Researcher: The target is the phage gp6-like head-tail connector protein from Gammaproteobacteria, possibly just one domain of it: MMLVTLEEAKHQCYVDHDFDDELITLYIKTASAAVARYIKRDDLTSENAPIEAKYATLAYVGKMYKDRDNDENQDYTHGMLPNFVTAILYPLREPTVQ

The starting design is an 81-residue minibinder: SPNREALELLHEMVDILVNYSDRKVKAADSDEARKKYRSVFLGSADLLNQIDAALAKPEVTKEEVKSYAKQRRALRRIARQ

The two are predicted to dock like this:
């Protein structure tokens, strides 16, 4: 699942080379899956995703790429989203049954 | 498990380095470049094997993930030189 394109993510990360293309693609897939899981959507594409989901994905990819050479912790697990990401996504989350 | 998920992501990141270094060995135009990328390839392939073994265990510790991440980071730094 890729909610954003490689070129969009490279622009977010200020990358003008191809050395990290595979790494950035991995981050897109990781971030996309985490965002989709958080808003309980499994049908998303880069063409139908809400703008908030795309923006959250880009922000998360940017954080992972910034830390690509200093990744000594677990903040980037598939099941854990940083607060700056969840703040963007909260209005999209389906309500818990109540 | 968060530790297991982190190690699975790290496995993918190390696999990227294995494949990159292998391509660079084949494309190397000097003995010095070839030796460097072969060193990165052998180190990252060994690291990948260690991560595979760790993923086979019932528990993955945060300290293991940190240790493997540090090793990948060192190998990646060499690859970029």
């Amino acid at each position: 699942m890729m909610l954003v394109t490689l070129e969009e993510a490279k622009h977010q990360c200020y990358v003008d080379h191809d050395f990290d293309d595979e790494l950035i693609t991995l981050y897109i897939k990781t971030a996309s899956a985490a965002v989709a899981r958080y808003i309980k959507r499994d049908d998303l594409t880069s063409e139908n995703a809400p703008i908030e989901a795309k923006y959250a994905t880009l922000a998360y990819v940017g954080k992972m790429y910034k830390d690509r050479d200093n990744d000594e912790n677990q903040d980037y697990t598939h099941g854990m989203l940083p607060n700056f990401v969840t703040a963007i996504l909260y209005p999209l989350r389906e309500p818990t049954v109540q | 498990s968060p530790n297991r998920e982190a190690l699975e992501l790290l496995h993918e990141m190390v696999d990227i380095l294995v494949n990159y270094s292998d391509r660079k060995v084949k494309a190397a135009d000097s003995d010095e470049a070839r030796k460097k990328y072969r060193s990165v390839f052998l180190g990252s392939a060994d690291l990948l094997n260690q991560i595979d073994a760790a993923l086979a265990k019932p528990e993955v510790t945060k300290e293991e993930v940190k240790s493997y991440a540090k090793q990948r980071r060192a190998l990646r730094r060499i690859a970029r030189q």

What does the site look like?

Modeller: The target offers a helical face made of Glu22, Leu23, Leu26, Tyr27 and Thr30. Beside it are loop residues Phe19 and Asp20, and an acidic loop stretch from Arg68 to His78. The binder meets this surface with helices 1 and 3. All structures and binding effects here are computed predictions, not experimental measurements.

Researcher: The first round puts isoleucine in place of the binder's Tyr20, on helix 1, and asparagine in place of Arg76, on helix 3. What happens?

Modeller: The modelled interaction gets much weaker. In the starting design, Tyr20 rests against the target's Phe19, and Arg76 forms salt bridges with the target's Asp20 and Asp69. The variant has no reliable placement, and either mutation could be responsible.

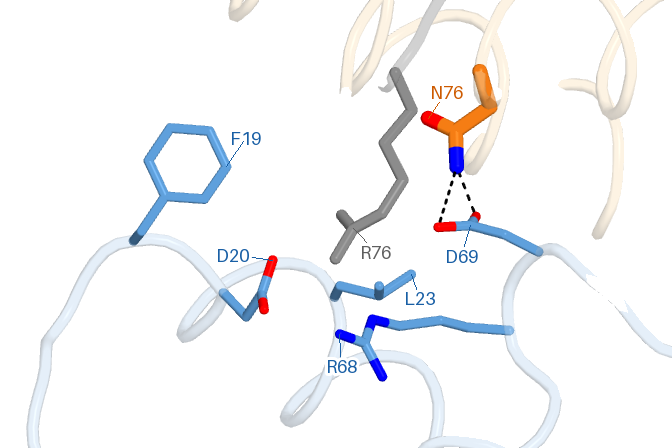
Asparagine (orange) in place of the binder's Arg76 (gray), with target residues in blue, including Asp20, Arg68 and Asp69. Only one of the repeated predictions is pictured each time, with dashes for its possible hydrogen bonds; the text goes by what most predictions agree on, which may be fewer bonds.

Researcher: What about serine in place of Arg72, on the binder's helix 3?

Modeller: That leaves the modelled interaction much weaker. Arg72 donates a hydrogen bond to the backbone of the target's Arg68 and pairs with its Asp71. Serine is short and neutral, so it probably can do neither, and the binder's position becomes uncertain.

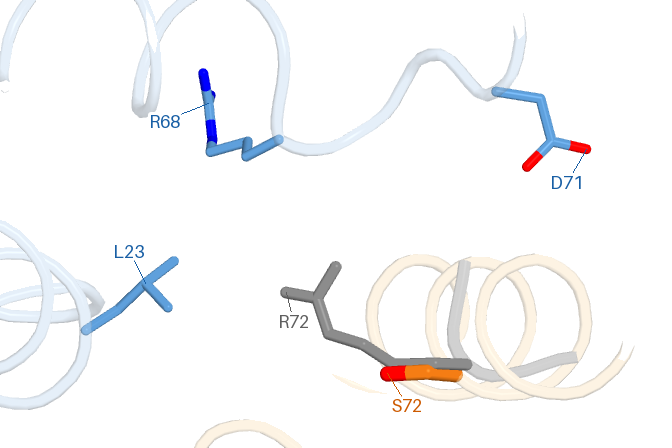
Serine in place of the binder's Arg72, shown with the target's Arg68 and Asp71.

Researcher: And glutamate in place of Arg72?

Modeller: Again the modelled interaction is much weaker, with no dependable pose. Glutamate is longer than serine, but it cannot normally donate that hydrogen bond, and it would bring negative charge toward the target's Asp71.

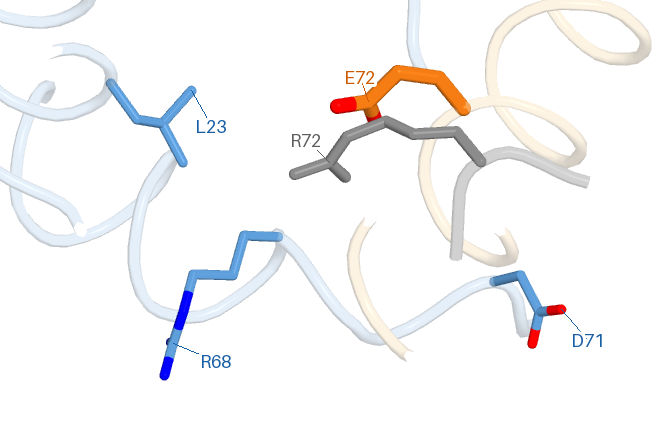
Glutamate in place of the binder's Arg72, shown with the target's Arg68 and Asp71.

Researcher: On helix 1, how does leucine in place of Met13 fare?

Modeller: The modelled interaction weakens sharply. The binder's Met13 lies against the target's Leu23 and Tyr27, whereas the variant cannot be placed with confidence. Both side chains are hydrophobic, so shape may be the issue: methionine is slender and flexible, while leucine is branched and has less reach.

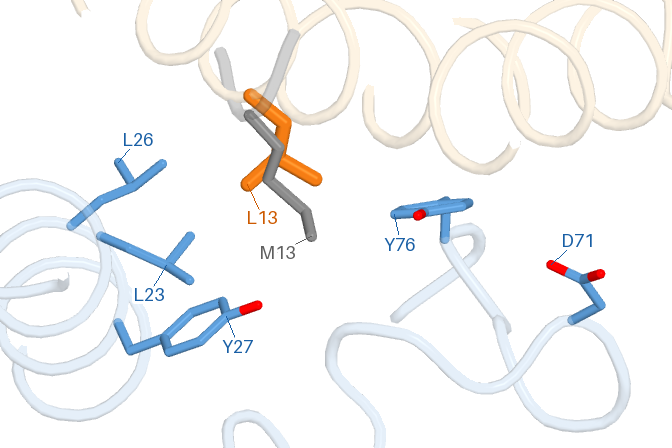
Leucine in place of the binder's Met13, shown with the target's Leu23, Leu26 and Tyr27.

Researcher: Next come tyrosine in place of Asn3, on helix 1, and asparagine in place of Arg80, on helix 3.

Modeller: Together they make the modelled interaction weaker, and the pose is uncertain. The binder's Asn3 has no lasting contact, while Arg80 leans on the target's Phe19 and pairs with its Asp20. Losing the arginine is a plausible cause, though the tyrosine may contribute.

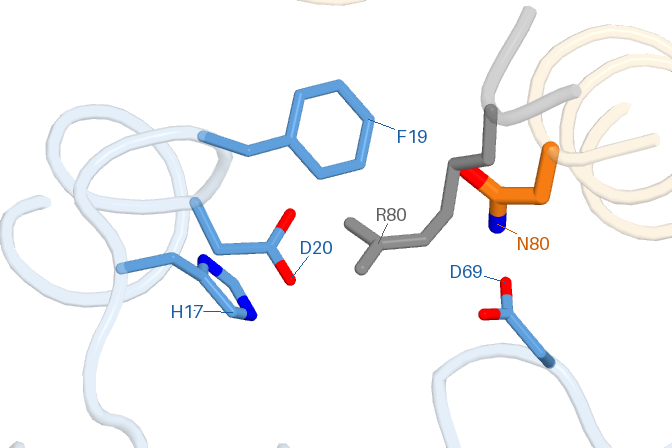
Asparagine in place of the binder's Arg80, shown with the target's Phe19 and Asp20.

Researcher: Suppose asparagine in place of Arg80 comes with glutamine in place of Leu9, on helix 1.

Modeller: Then the modelled interaction gets much weaker, and no convincing complex emerges. The binder's Leu9 sits against the target's Leu26 and Thr30, where a polar amide would probably be a poor match. With Arg80 also gone, the shares of the loss are unclear.

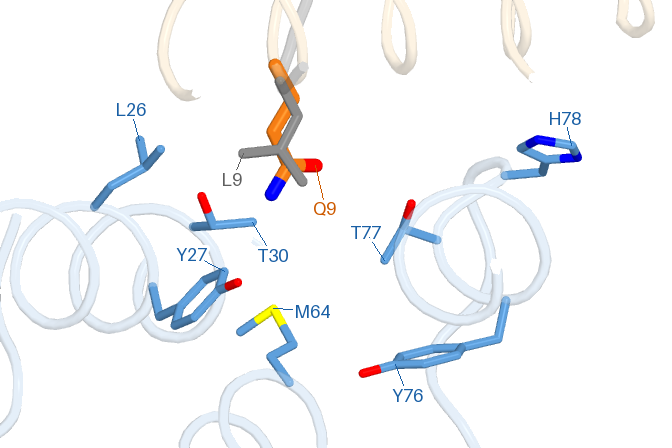
Glutamine in place of the binder's Leu9, shown with the target's Leu26, Tyr27 and Thr30.

Researcher: What does phenylalanine in place of the binder's Tyr20 do?

Modeller: The modelled interaction stays about the same. Either ring packs against the target's Phe19, which suggests that the tyrosine hydroxyl adds little. The mutation is not kept.

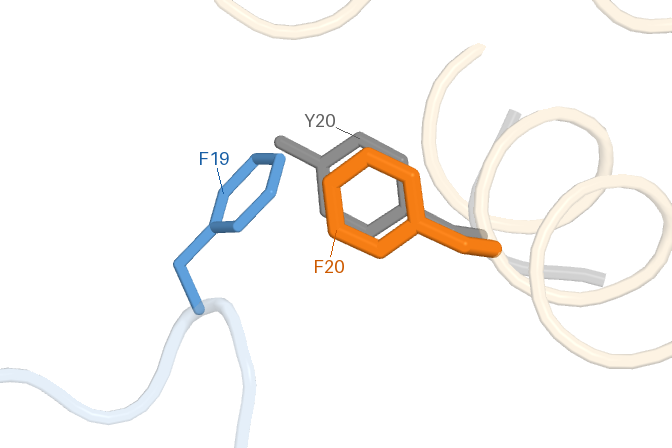
Phenylalanine in place of the binder's Tyr20, shown with the target's Phe19.

Researcher: How about serine in place of Asn3 together with asparagine in place of Leu9?

Modeller: The result is a weaker modelled interaction. Binder position 3 makes no steady contact with either side chain. Asn9 gives up leucine's packing on the target's Leu26 and Thr30 and only grazes its Tyr76. That points toward position 9, without isolating it.

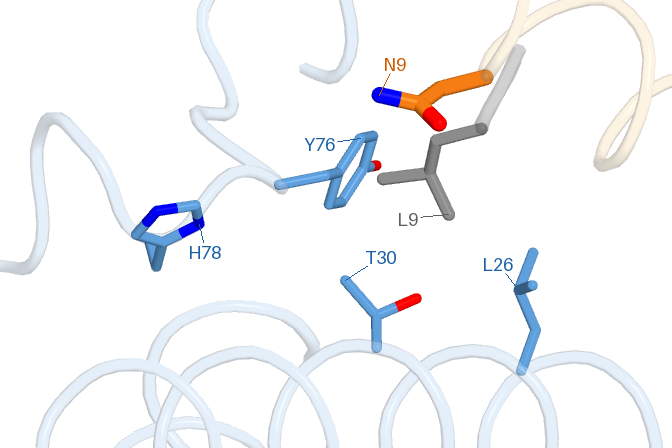
Asparagine in place of the binder's Leu9, shown with the target's Leu26, Thr30 and Tyr76.

Researcher: And isoleucine in place of Arg80?

Modeller: The modelled interaction weakens. Isoleucine still packs against the target's Phe19, and the binder's Leu9 picks up a contact with the target's Thr77. However, the salt bridge to the target's Asp20 is lost, so hydrophobic contact alone seems not to replace what arginine offers.

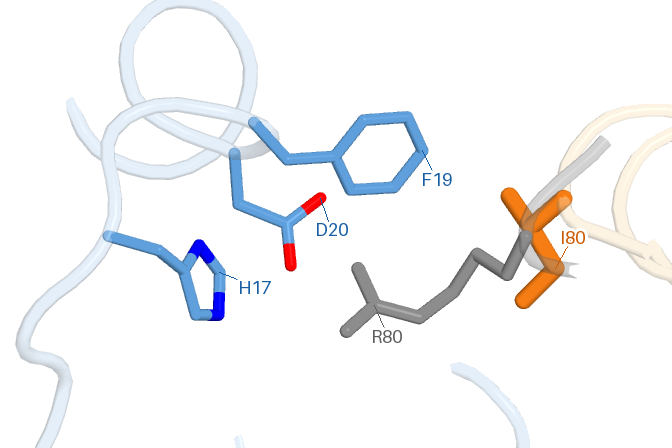
Isoleucine in place of the binder's Arg80, shown with the target's Phe19 and Asp20.

Researcher: This round combines tyrosine in place of Pro2, at the start of helix 1, with leucine in place of Met13.

Modeller: The modelled interaction comes out much weaker, without a trustworthy pose. The binder's Pro2 only brushes the target's Thr77. Leucine at position 13 causes a large loss by itself, and tyrosine does not rescue it.

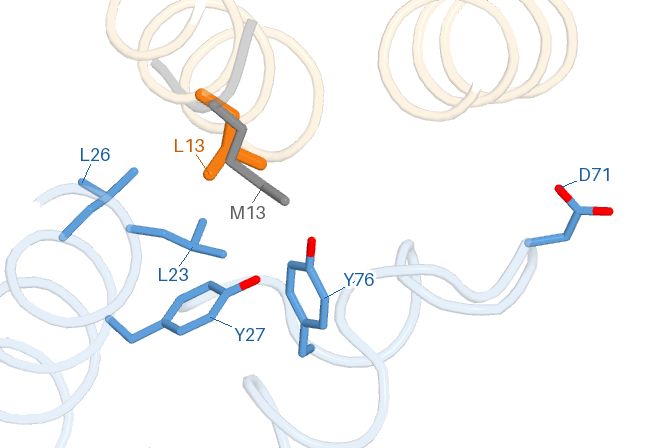
Leucine in place of the binder's Met13, shown with the target's Leu23, Tyr27 and Tyr76.

Researcher: What happens with alanine in place of the binder's Arg72?

Modeller: There is a large weakening of the modelled interaction, and the placement is again unreliable. Alanine suits a helix, but offers nothing to the target's Arg68 backbone or Asp71. Serine, glutamate and alanine all lack arginine's reach and positive charge, which may explain their shared outcome. The starting design remains the best design so far.

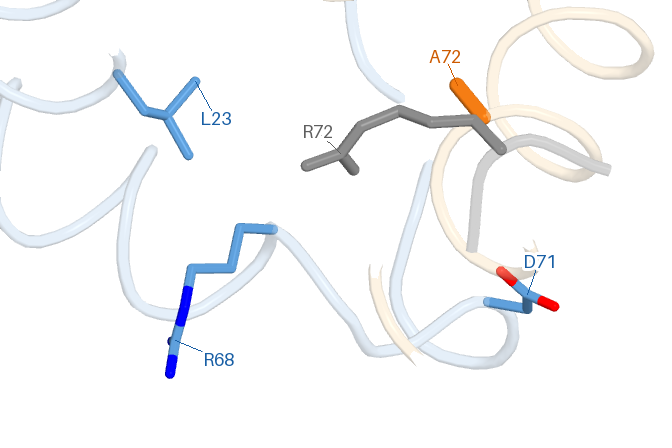
Alanine in place of the binder's Arg72, shown with the target's Arg68 and Asp71.

Researcher: What about phenylalanine in place of Leu9?

Modeller: The modelled interaction gets much stronger. The ring keeps leucine's contacts with the target's Leu26 and Thr30 and also reaches its Tyr27, Gln74 and Tyr76, apparently filling the space between helix and loop more completely. The binder shifts, bringing its Leu10 against the target's Asp71 and its Met13 against the target's Gln74. Its Lys62 now hydrogen-bonds to the backbone of the target's Glu72. This becomes the best design so far.

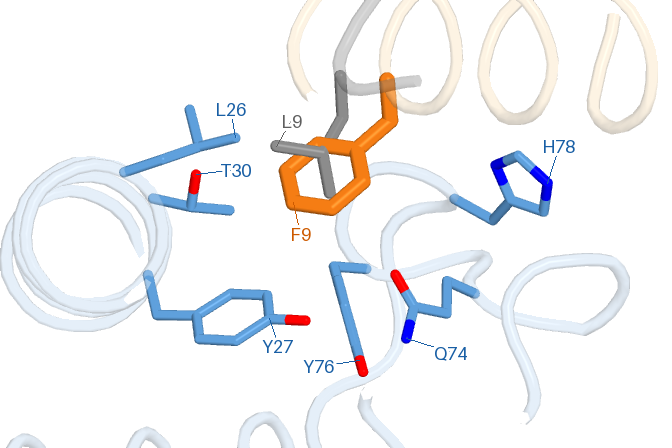
Phenylalanine in place of the binder's Leu9, shown with the target's Leu26, Tyr27, Thr30, Gln74 and Tyr76.

Researcher: On that design, what about leucine in place of both Ala6, on helix 1, and Lys62, on helix 3?

Modeller: The pair makes the modelled interaction weaker. Ala6 only skims the target's Gln74, while Leu6 packs against its Glu72. Leu62, though, cannot make lysine's hydrogen bond to that glutamate's backbone. The binder's Glu5 also loses the target's His78, and Phe9 loses the target's Gln74. New contacts from the binder's Arg72 and Arg73 apparently do not compensate.

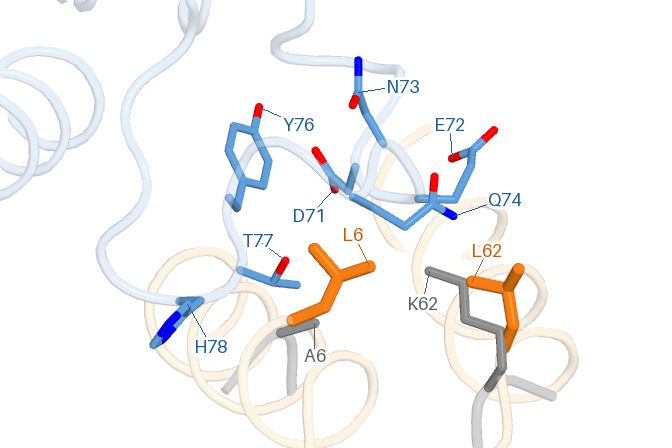
Leucines in place of the binder's Ala6 and Lys62, shown with the target's Glu72, Gln74 and His78.

Researcher: Next are lysine in place of Glu12, on helix 1, and glycine in place of Lys57, in a binder loop.

Modeller: With these, the modelled interaction grows stronger. Lys12 packs against the target's Leu26 just as glutamate does, and position 57 makes no steady contact either way. The binder's Met13, Ile16 and Arg72 gain contacts with the target's Tyr27, Leu23 and Asp69, respectively, while some packing on its Asp71 and Gln74 disappears. Positive charge at position 12 may suit this acidic site, but the contacts do not show which mutation helps. Both join Phe9 in the best design so far.

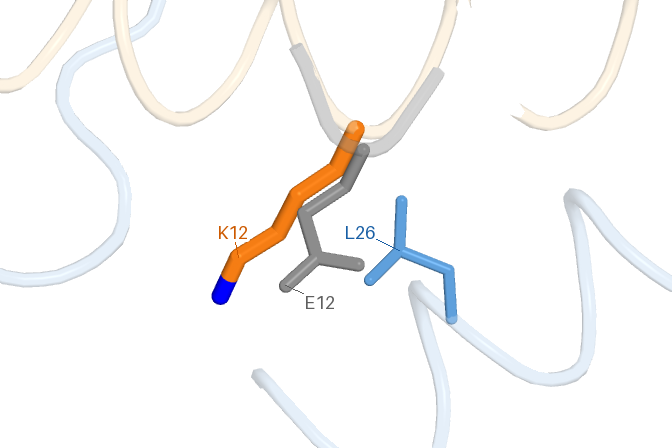
Lysine in place of the binder's Glu12, shown with the target's Leu26.

Researcher: From there, what do leucine in place of Ala6 and asparagine in place of Phe9 do?

Modeller: They leave the modelled interaction much weaker. Ala6 now touches the target's Asn73 and Gln74, and Leu6 keeps only the latter. Asn9 has no steady contact, giving up the target's Leu26, Tyr27, Thr30 and Tyr76. The binder shifts, and its Met13 moves from the target's Tyr27 to Asp71. Losing the ring is the likelier cause, although Leu6 may add to it.

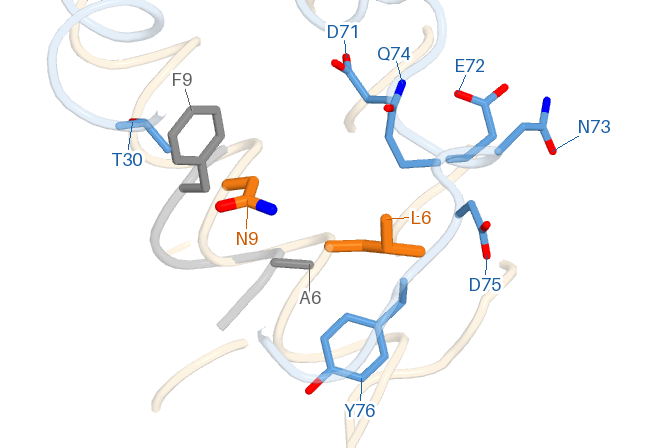
Leucine in place of the binder's Ala6 and asparagine in place of Phe9, shown with the target's Thr30, Asn73, Gln74 and Tyr76.

Researcher: And asparagine in place of Arg23, on the binder's helix 1?

Modeller: The modelled interaction gets weaker. Arg23 forms a salt bridge with the target's Glu22, while the shorter, neutral asparagine finds no lasting partner. The binder also trades contacts with the target's Tyr27 and Asp69 for packing on its Asp71 and Gln74, so the bridge may help set the register of the interface.

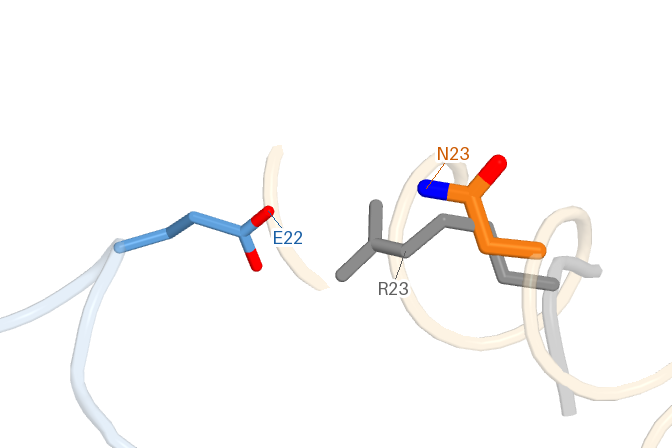
Asparagine in place of the binder's Arg23, shown with the target's Glu22.

Researcher: What about leucine in place of Ala69 with glutamate in place of Arg72, both on helix 3?

Modeller: The modelled interaction turns much weaker, and the pose cannot be trusted. The binder's Ala69 sits against the target's Asp71, while Arg72 holds the target's Arg68 backbone and now pairs with its Asp69. Glutamate alone causes a large loss in the starting design, so little can be inferred about the leucine.

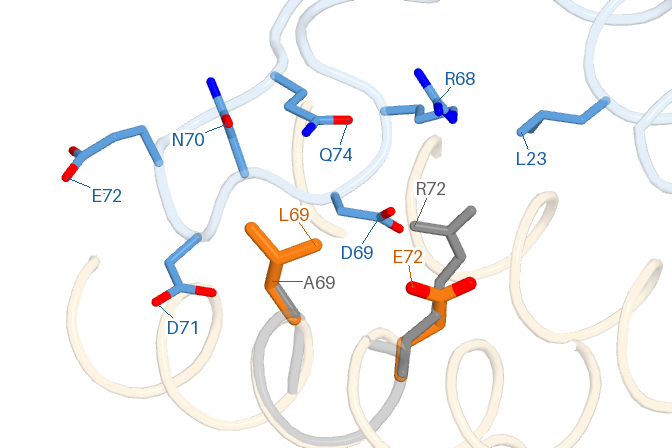
Leucine in place of the binder's Ala69 and glutamate in place of Arg72, overlaid on the earlier design's pose, with the target's Arg68, Asp69 and Asp71.

Researcher: And phenylalanine in place of the binder's Arg76?

Modeller: A much weaker modelled interaction follows, with no clear placement. Arg76 lies near the target's like-charged Arg68, but bridges its Asp20 and Asp69. A neutral ring cannot pair with those carboxylates, which probably outweighs any relief from repulsion.

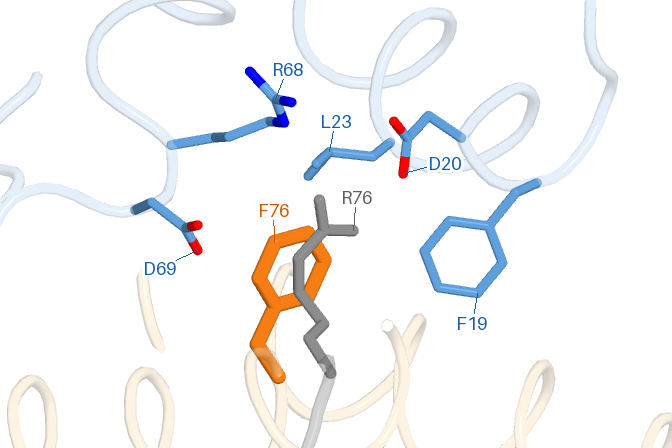
Phenylalanine in place of the binder's Arg76, shown with the target's Asp20, Arg68 and Asp69.

Researcher: Which design is best overall?

Modeller: The one with phenylalanine in place of Leu9, lysine in place of Glu12 and glycine in place of Lys57. Its modelled interaction is much stronger than the starting design's, and its interface is predicted with confidence.

Its sequence is: SPNREALEFLHKMVDILVNYSDRKVKAADSDEARKKYRSVFLGSADLLNQIDAALAGPEVTKEEVKSYAKQRRALRRIARQ

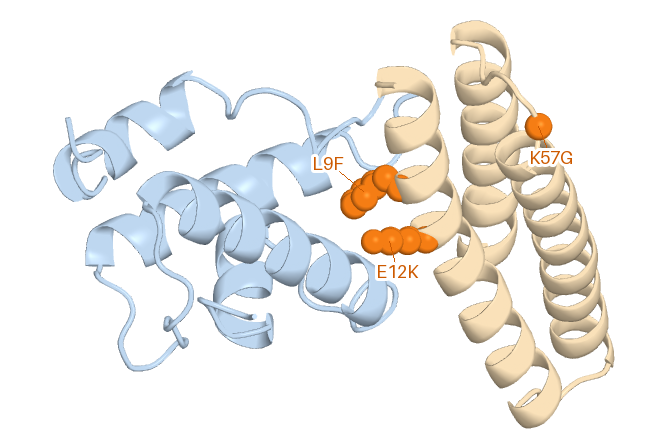
The final complex, with the target in pale blue, the binder in pale orange and the side chains that differ from the start as orange spheres.

Researcher: So what does this target want from a binder?

Modeller: The predictions favor hydrophobic packing from helix 1, flanked by positive charge. Binder position 9 does best with an aromatic ring among the target's Leu26, Tyr27, Thr30 and Tyr76. Position 13 prefers flexible methionine against the target's Leu23 and Tyr27, with the binder's Ile16 packing alongside. At position 20, either tyrosine or phenylalanine serves against the target's Phe19.

The acidic surroundings favor long, basic side chains. The binder's Arg72 and Arg76 engage the target's Asp69, Asp20 and Arg68 backbone, and its Arg23 pairs with the target's Glu22. Arginine is also preferred at binder position 80, although its salt bridge is absent from the final model. Lys12 and Gly57 are supported only as a pair.

The predictions argue against leucine at position 13 and against replacing those arginines with neutral or acidic residues. Polar amides at position 9 also look unfavorable, though they appear only alongside other mutations.